Student: What are the sequences here?

Tutor: The target is an iron-siderophore ABC transporter substrate-binding protein from Bacillales, possibly one domain of it. Proteins of this family capture iron-carrying siderophores for import into the cell.
Target sequence: NTMRQEKVYEQLKAIAPTVFAEDLRGEWQTNFELYAKALNKASEGEELLAAYDKRIQDFKEKAGSKLDETVSVVRFMAGKTRVYHTNTFSGVIFEKIGIARNDMTKNAKDDFVDEITKERLPEADADRLFYFTYETGDGGANQTEQEWINDPLWKNLNVVKNGQAHKVDDAIWNTAGGILAANLMIDQLQEFYGIQ
The binder is an antibody Fv, a VH paired with a VL.
Starting design: VH: QVQLVQSGAEVKKPGASVKVSCRASGYTISTYGIHWVRQAPGQGLEWMGWSYVEILYTNYTQKFQGRVTLTTDTSINTAYMELSRLRPDDTAVYYCARGLPRPLSLSVMDPWGQGTLVTVSS VL: QSVLTQPPSASGSPGQSVTISCTGTSNDGVSIDFVSWYQHHPGKAPKLMIYEVSKRPSGVPDRFSGSKSGNTASLTVSGLQAEDEADYYCNSSDINFTVVFGGGTKLTVL

Predicted complex (target, then binder):
Amino acid sequence: NTMRQEKVYEQLKAIAPTVFAEDLRGEWQTNFELYAKALNKASEGEELLAAYDKRIQDFKEKAGSKLDETVSVVRFMAGKTRVYHTNTFSGVIFEKIGIARNDMTKNAKDDFVDEITKERLPEADADRLFYFTYETGDGGANQTEQEWINDPLWKNLNVVKNGQAHKVDDAIWNTAGGILAANLMIDQLQEFYGIQ
Amino acid sequence: QVQLVQSGAEVKKPGASVKVSCRASGYTISTYGIHWVRQAPGQGLEWMGWSYVEILYTNYTQKFQGRVTLTTDTSINTAYMELSRLRPDDTAVYYCARGLPRPLSLSVMDPWGQGTLVTVSS
Amino acid sequence: QSVLTQPPSASGSPGQSVTISCTGTSNDGVSIDFVSWYQHHPGKAPKLMIYEVSKRPSGVPDRFSGSKSGNTASLTVSGLQAEDEADYYCNSSDINFTVVFGGGTKLTVL
């Protein structure tokens, strides 16, 4: 009855592509649908996705012309800085909402990421920039973040000077990769875009 | 001003259940996560679970799965935590707290309810 | 045991500074990038003192500050006052979106 239904929804919400290769995280919704069917819970999975889809459509309608403001996504890792393209967890969510991408990342369908050096930072500029850091415990990713965000090339980005470069949680925007993360990302987008 | 007001103290016998209420004012309870945290005598804070009605989300630590039920009555802006099959070591002060997905972390809880003492004794 | 490790106690004299640590482990998937700190006086609700490692909510005095280095977050209380005597907890979340509190640090003002 109610206790059993809550347990089923916990199982469906725990479906996450955390074990999937990073280049497959754009497929999170297809994987969710597949596993819901495999658990004989397709109807419950459809209900969760319908609630998520409603939030996507509501955001799209309320954002209006703000959808034309371009977005860039940057990930700091130990010794690496990546600019993420459309076939990524956050990227497919942006695409479903209809949020525009900057020139560097809007047509990059053969790769999910560019690894860049600091002299390429101007290519990552946009109207809004979201960045997150994947730290595994040795401090290396945190060091990369600090070196880059304190560099004059970063500080000279228009997005940074305009106060539109925001640090966000790697778990929510990339690594957790499930329906809960997708919903939390929408919450954060609502806040950044001033949408109720 | 945002406030969370909890129901009063309870005394229960082992094997019983307790249902603690948490009434929100100053905001709509379904639009943010609500955490439940307890503190047993002489112990630290222990997170129990979280619910967020708008996204149909409920999560618990493994320790409490099967015994805890989190529900919300949106018509009276009130969340509930029910703990079943009570044991003496469930004696604790139980808090609700509003979760803030902004500023970008589930770890931020503000404000907290005043706490509800639940005593379980034979 | 807690995946966020705090010393069980700390002490300082009025006017001095005390630093309380909160150390995570990578094996448990707990990140300190967005650590929060709570002050808890007996008989009262916990109070948020620091969030996102170093930000203070409105109404928290600037003698409370937070920082991180490596996999350790720190809360520093400067200009110690009698009312700072309390338990202090850090928390964070893991990749499964559960919240973990540190074991707590009892701060004594001598």
Residues are numbered sequentially along each chain. Structures and binding outcomes alike come from a structure prediction model; none were measured.

Student: Where does the starting design sit?

Tutor: Mostly on target helices. VH covers Leu48, Arg55, Leu180, Asn183, Asp187 and Glu191, with Leu104 in CDR-H3 against Gln188 and Phe192. VL lies beside it: Phe34 on the stretch from Lys167 to Asp169, Ile95 on Thr175 and Ala176, and Phe97 on a greasy patch that includes Ala171, Ile172, Leu180, Ala181 and Leu184. So the site mixes oily ground with charged residues.

Student: Take VH Tyr57 to Asn, in CDR-H2. The tyrosine packs against the target's Lys13 and Leu180. What happens?

Tutor: This design is predicted to bind worse than the starting design, which remains the running best. The model finds no reliable placement for the variant. Asparagine is small and polar, so it probably cannot replace the broad aromatic surface that lay on Leu180.

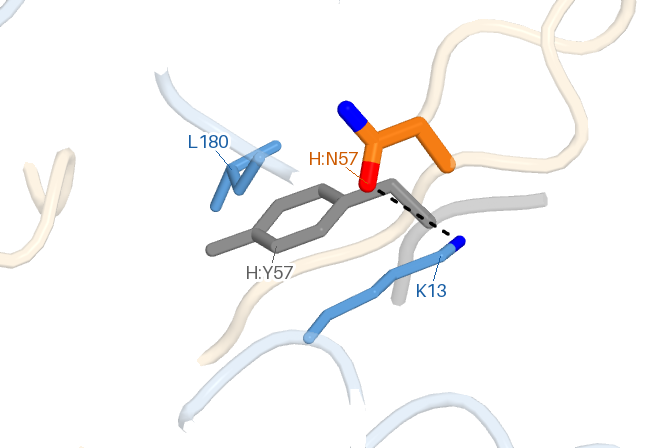
VH Tyr57 to Asn near the target's Lys13 and Leu180, with the old side chain in gray, the new one in orange and target residues in blue. In every panel, a dashed line is a polar contact in that particular model; the text goes by what most predictions agree on, which may be fewer bonds.

Student: Next, VH Ile55 to Val, also in CDR-H2. Isoleucine touches the target's Arg55 and Asn183. Does losing one carbon matter?

Tutor: Hardly: predicted binding stays about the same, and the running best is kept. Val55 still rests on Arg55 and Asn183, and its backbone now hydrogen-bonds to Lys13. VH Leu104 also gains a backbone hydrogen bond to Gln188. The two side chains are so alike in size and greasiness that a near tie is unsurprising.

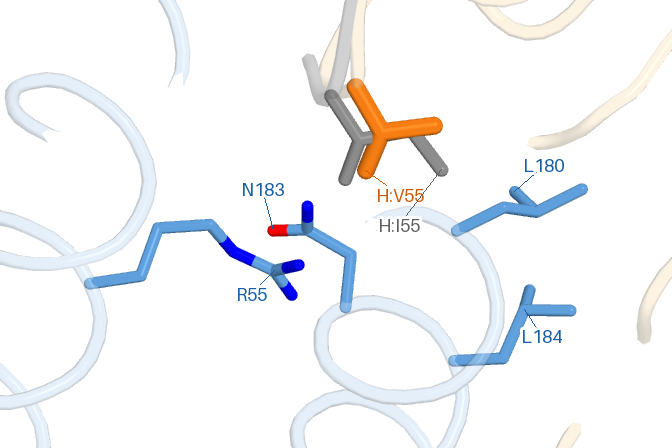
VH Ile55 to Val, with the target's Arg55, Leu180, Asn183 and Leu184.

Student: Now the light chain: VL Phe34 to Arg, in CDR-L1. The phenylalanine lies on the target's Lys167, Val168 and Asp169.

Tutor: The edit is predicted to diminish binding by a large margin, so it is dropped. No dependable pose emerges. A likely reason is that arginine puts a positive charge next to Lys167, where an uncharged aromatic ring had been.

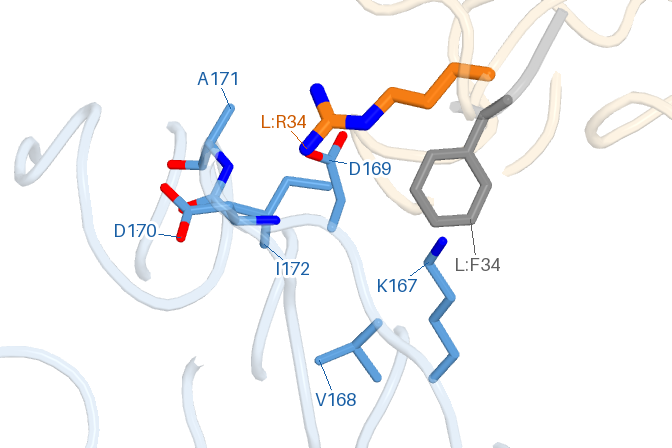
VL Phe34 to Arg, laid onto the earlier design's pose, with the target's Lys167, Val168, Asp169, Asp170, Ala171 and Ile172.

Student: What about VH Glu54 to Pro in CDR-H2? Glutamate only grazes the target's Arg55.

Tutor: Even so, the modelled interface deteriorates badly, and the running best stands. The model cannot place this variant with any confidence. Proline removes a negative charge near Arg55 and also stiffens the backbone; either could contribute, and this design cannot separate them.

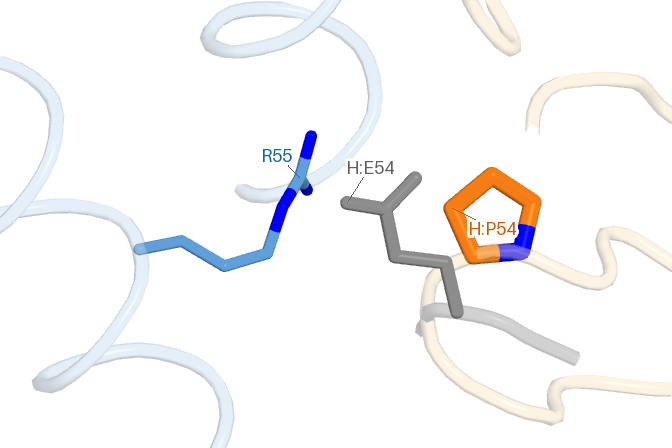
VH Glu54 to Pro, laid onto the earlier design's pose, with the target's Arg55.

Student: VL Ile95 to Pro is in CDR-L3. The old residue sits on the target's Thr175 and Ala176. How does proline fare?

Tutor: Far worse, by prediction, and the edit is not kept. The variant has no trustworthy pose. Proline is still non-polar but smaller than isoleucine and more rigid, so it may fill the space over Thr175 and Ala176 poorly.

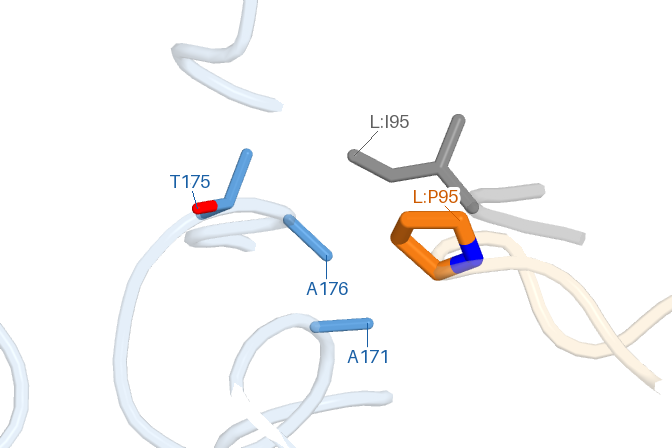
VL Ile95 to Pro, laid onto the earlier design's pose, with the target's Ala171, Thr175 and Ala176.

Student: In CDR-H3, VH Pro101 to Phe. The proline makes only slight contact with the target's Asp187 and Gln188. Could a larger ring reach more?

Tutor: The prediction says no: binding is expected to be much worse, and the starting design is still the running best. The model gives no steady arrangement for Phe101. The likely trouble is size, since a bulky greasy ring has to fit beside an acid and a polar residue.

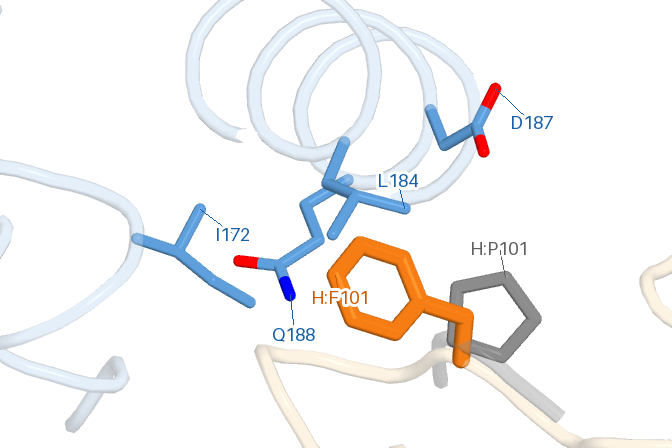
VH Pro101 to Phe, laid onto the earlier design's pose, with the target's Ile172, Leu184, Asp187 and Gln188.

Student: VL Ile32 to Leu, in CDR-L1, changes a residue with no steady contact to the target. Does it register at all?

Tutor: It does. The edit is predicted to boost binding, and it is carried forward in the new running best. Leu32 itself still touches nothing on the target. The gains appear elsewhere: VH Glu54 now packs on Arg55 and forms a salt bridge with it, and the backbone of VH Leu104 hydrogen-bonds to Gln188. The contacts don't show how a swap at position 32 leads to these changes.

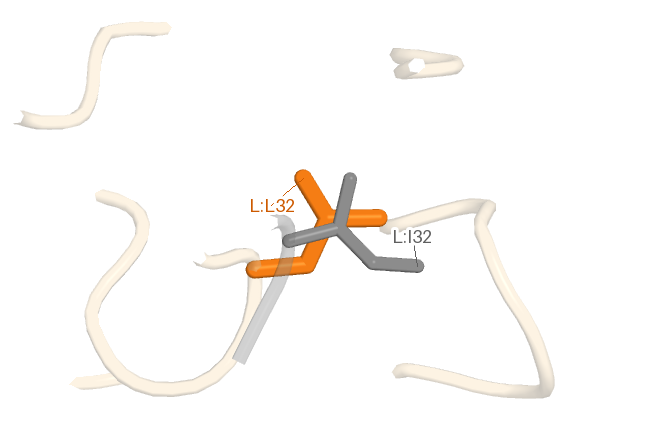
VL Ile32 to Leu, with no target residue close enough to be drawn.

Student: Back to VL Ile95, this time to Thr. In the running best, isoleucine packs on the target's Ala171 and Thr175.

Tutor: Binding is predicted to be far worse, so Ile95 stays. Once again no reliable pose appears. Threonine is smaller and more polar, which probably costs greasy contact here. Proline also gave up bulk at this position, so the two results agree.

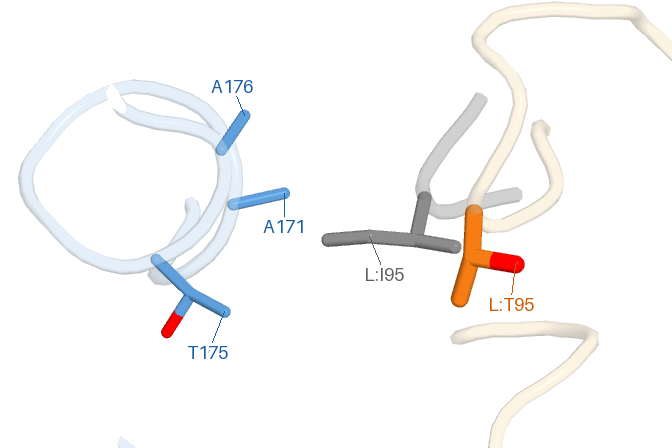
VL Ile95 to Thr, laid onto the earlier design's pose, with the target's Ala171, Thr175 and Ala176.

Student: VL Phe97 to Leu, in CDR-L3, trims the residue that spans the target's Ala171, Ile172, Ala176, Leu180, Ala181 and Leu184. What does that do?

Tutor: The modelled interface improves, and Leu97 joins Leu32 in the running best. Leucine keeps every one of those contacts except Leu184. Elsewhere, the side chain of VH Arg102 hydrogen-bonds to the backbone of Ile195 and packs on Gln196, and the backbone of VL Gly70 hydrogen-bonds to Asn142. The Glu54 contacts with Arg55 disappear, as does Ile95's with Ala171. Leucine is smaller but still greasy, so it plausibly suits the patch while letting its surroundings settle differently.

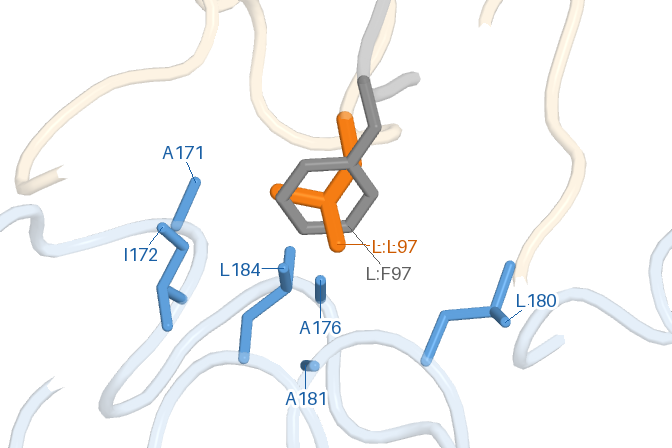
VL Phe97 to Leu, with the target's Ala171, Ile172, Ala176, Leu180, Ala181 and Leu184.

Student: VH Glu54 now has no steady contact. What if it becomes Asn?

Tutor: This design is predicted to bind worse, though the drop is smaller than proline's was, and Glu54 is retained. Asn54 just brushes the target's Arg55. Losing the negative charge near that arginine may matter, but the contacts alone don't explain the result, because Glu54 was not holding Arg55 steadily either.

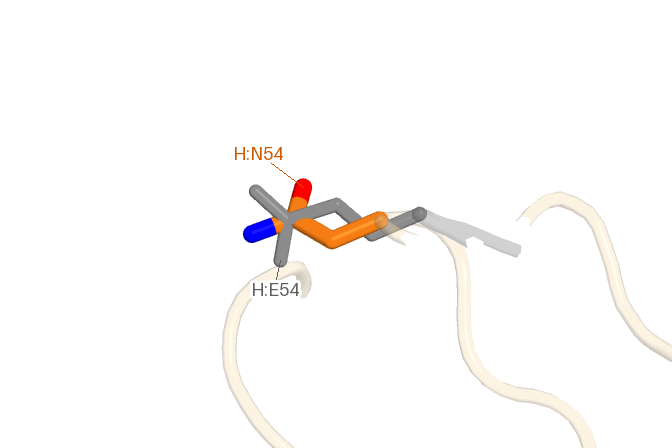
VH Glu54 to Asn, with no target residue close enough to be drawn.

Student: Then VL Leu97 to Ile. Leucine covers the target's Ala171, Ile172, Ala176, Leu180 and Ala181, and isoleucine is just as greasy.

Tutor: Yet binding is predicted to be far worse, and Leu97 stays. The binder shifts in the model, leaving Ile97 against Gln11 and Ala14 instead of the original patch. Since greasiness hardly changes, the different branching of the side chain may be what counts, though the contacts cannot prove it.

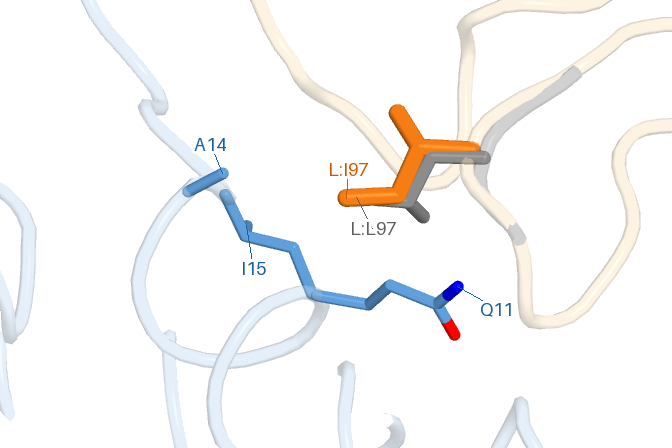
VL Leu97 to Ile, with the old binder laid onto the new pose, and the target's Gln11, Ala14 and Ile15.

Student: VH Tyr52 to Ile, in CDR-H2? The tyrosine packs on the target's Asp187.

Tutor: Here the modelled interface deteriorates sharply, and the edit is rejected. The variant's pose is not dependable. Isoleucine has neither an aromatic ring nor a hydroxyl, so it probably makes a poor neighbour for the charged Asp187.

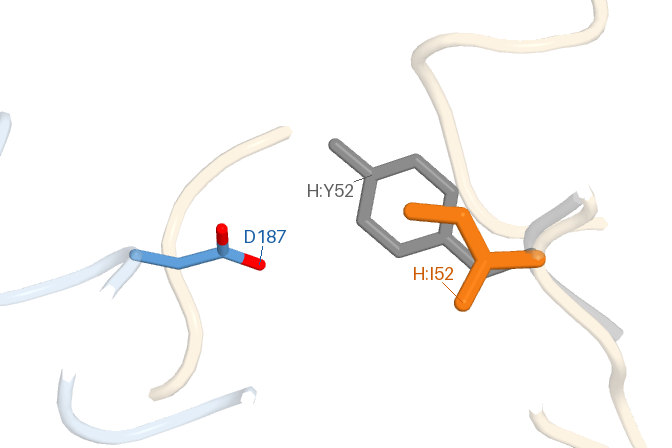
VH Tyr52 to Ile, laid onto the earlier design's pose, with the target's Asp187.

Student: VL Leu97 once more, now to Arg, facing the same patch of alanines, Ile172 and Leu180.

Tutor: The edit is predicted to diminish binding greatly, so the running best is unchanged. No convincing pose is found. A charged side chain is likely to be costly against such oily ground.

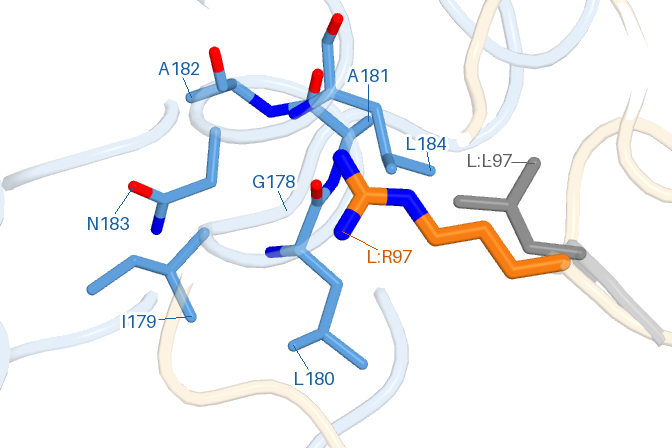
VL Leu97 to Arg, laid onto the earlier design's pose, with the target's Gly178, Ile179, Leu180, Ala181, Ala182, Asn183 and Leu184.

Student: In CDR-H3, VH Arg102 to Phe. The arginine packs on the target's Asp187, Gln190, Glu191 and Gln196, and hydrogen-bonds to Gln190 and to the backbone of Ile195.

Tutor: Much worse binding is expected, and Arg102 is kept. The model offers no firm placement for Phe102. Phenylalanine cannot supply the positive charge or the side-chain hydrogen bonds that suited these acidic and polar neighbours, which is the probable reason.

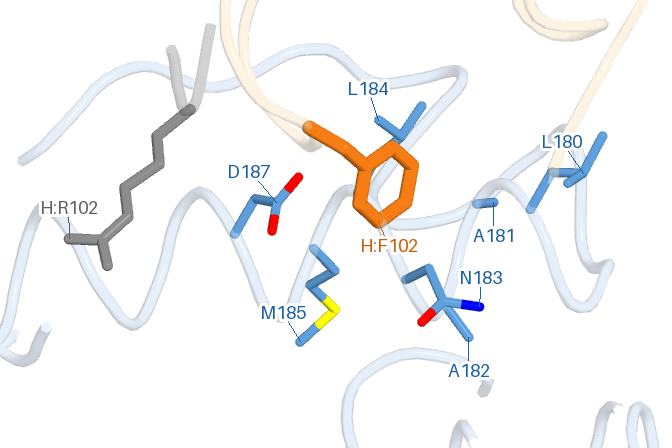
VH Arg102 to Phe, laid onto the earlier design's pose, with the target's Leu180, Ala181, Ala182, Asn183, Leu184, Met185 and Asp187.

Student: VH Thr58 to Val, in CDR-H2? The threonine has only a light touch on the target's Lys13.

Tutor: Predicted binding is essentially level, so the running best stays as it is. Val58 touches Lys13 just as lightly. VL Asn71 loses its packing on Gly137 and its hydrogen bond to that residue's backbone, without a visible penalty. Similar size and little contact probably make this position forgiving.

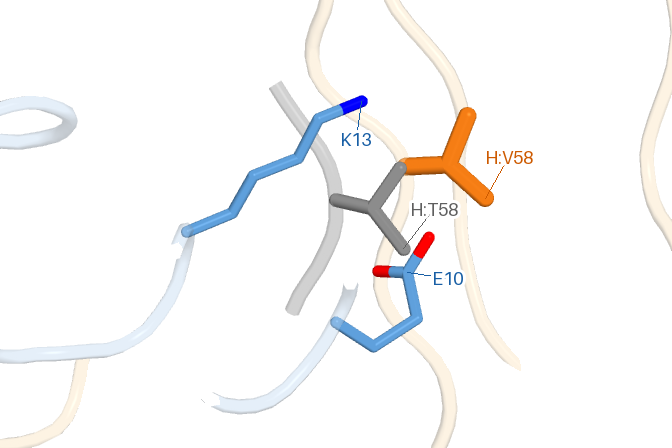
VH Thr58 to Val, with the target's Glu10 and Lys13.

Student: VL Ser26 to Arg, in CDR-L1, is a bigger jump. The serine packs on the target's Thr136.

Tutor: Still, the prediction barely moves, and the edit is not carried forward. Arg26 packs on Gly137 instead. Some contacts vanish elsewhere: VH Arg102 with Gln196, VL Asn71 with the backbone of Gly137, and VL Leu97 with Ile172. The long side chain seems to be tolerated here without adding anything clear.

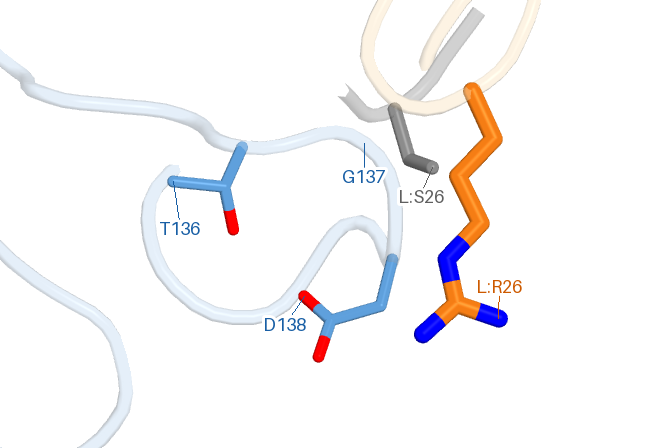
VL Ser26 to Arg, with the target's Thr136, Gly137 and Asp138.

Student: And VH Pro103 to Gly, in CDR-H3? The proline's backbone hydrogen-bonds to the target's Gln188.

Tutor: This design is predicted to bind better and becomes the running best. Gly103 has no steady target contact, and the pose shifts. VH Leu100 now packs on Leu184 and VH Pro101 on Asp187, while Arg102 gives up its packing on Asp187, Gln190 and Glu191. Glycine is more flexible than proline, which may let the loop resettle, but that is an inference.

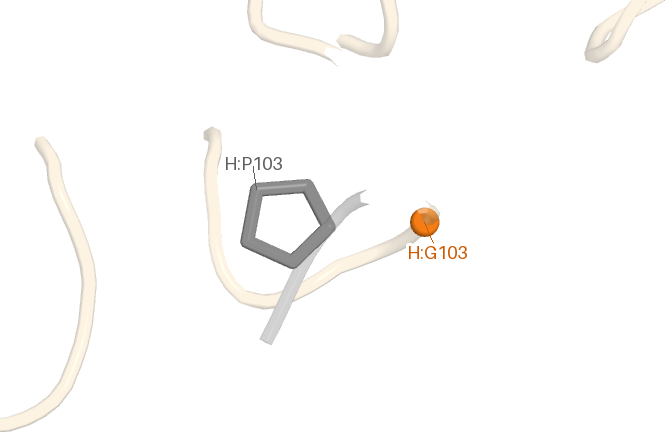
VH Pro103 to Gly, with no target residue close enough to be drawn.

Student: So which design is best overall?

Tutor: That one, which carries VL Ile32 to Leu, VL Phe97 to Leu and VH Pro103 to Gly. It is predicted to bind far better than the starting design.
Final design: VH: QVQLVQSGAEVKKPGASVKVSCRASGYTISTYGIHWVRQAPGQGLEWMGWSYVEILYTNYTQKFQGRVTLTTDTSINTAYMELSRLRPDDTAVYYCARGLPRGLSLSVMDPWGQGTLVTVSS VL: QSVLTQPPSASGSPGQSVTISCTGTSNDGVSLDFVSWYQHHPGKAPKLMIYEVSKRPSGVPDRFSGSKSGNTASLTVSGLQAEDEADYYCNSSDINLTVVFGGGTKLTVL

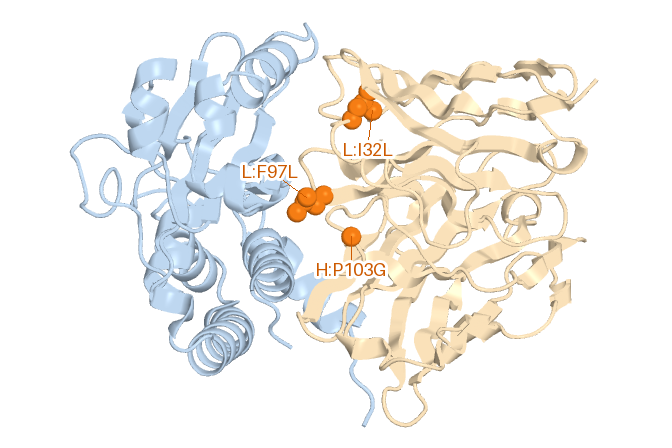
The whole final complex, with the target in pale blue, the binder in pale orange and the side chains that differ from the start as orange spheres.

Student: What does this target want from a binder?

Tutor: The predictions favor a greasy, well-shaped VL CDR-L3. Leucine is the best of the four residues tried at 97, ahead of phenylalanine, with isoleucine and arginine far behind. At 95, isoleucine beats both proline and threonine. Phe34 should stay aromatic near Lys167; arginine is the only alternative tried.

On VH, Tyr57 suits Leu180 and Tyr52 suits Asp187, where small polar or purely greasy replacements, respectively, do poorly. Glu54 is worth keeping near Arg55, though its contact comes and goes. In CDR-H3, glycine is favored at 103 and a bulky ring at 101 is not. Replacing Arg102 with phenylalanine looked harmful before the loop shifted; in the final pose Arg102 has no listed contact, so its present role is untested.

VH positions 55 and 58 accept valine, and VL position 26 accepts arginine, with little predicted change. Above all, avoid placing charge on the oily patch or extra positive charge beside Lys167. And remember Leu32: an edit that never touches the target can still shift the prediction.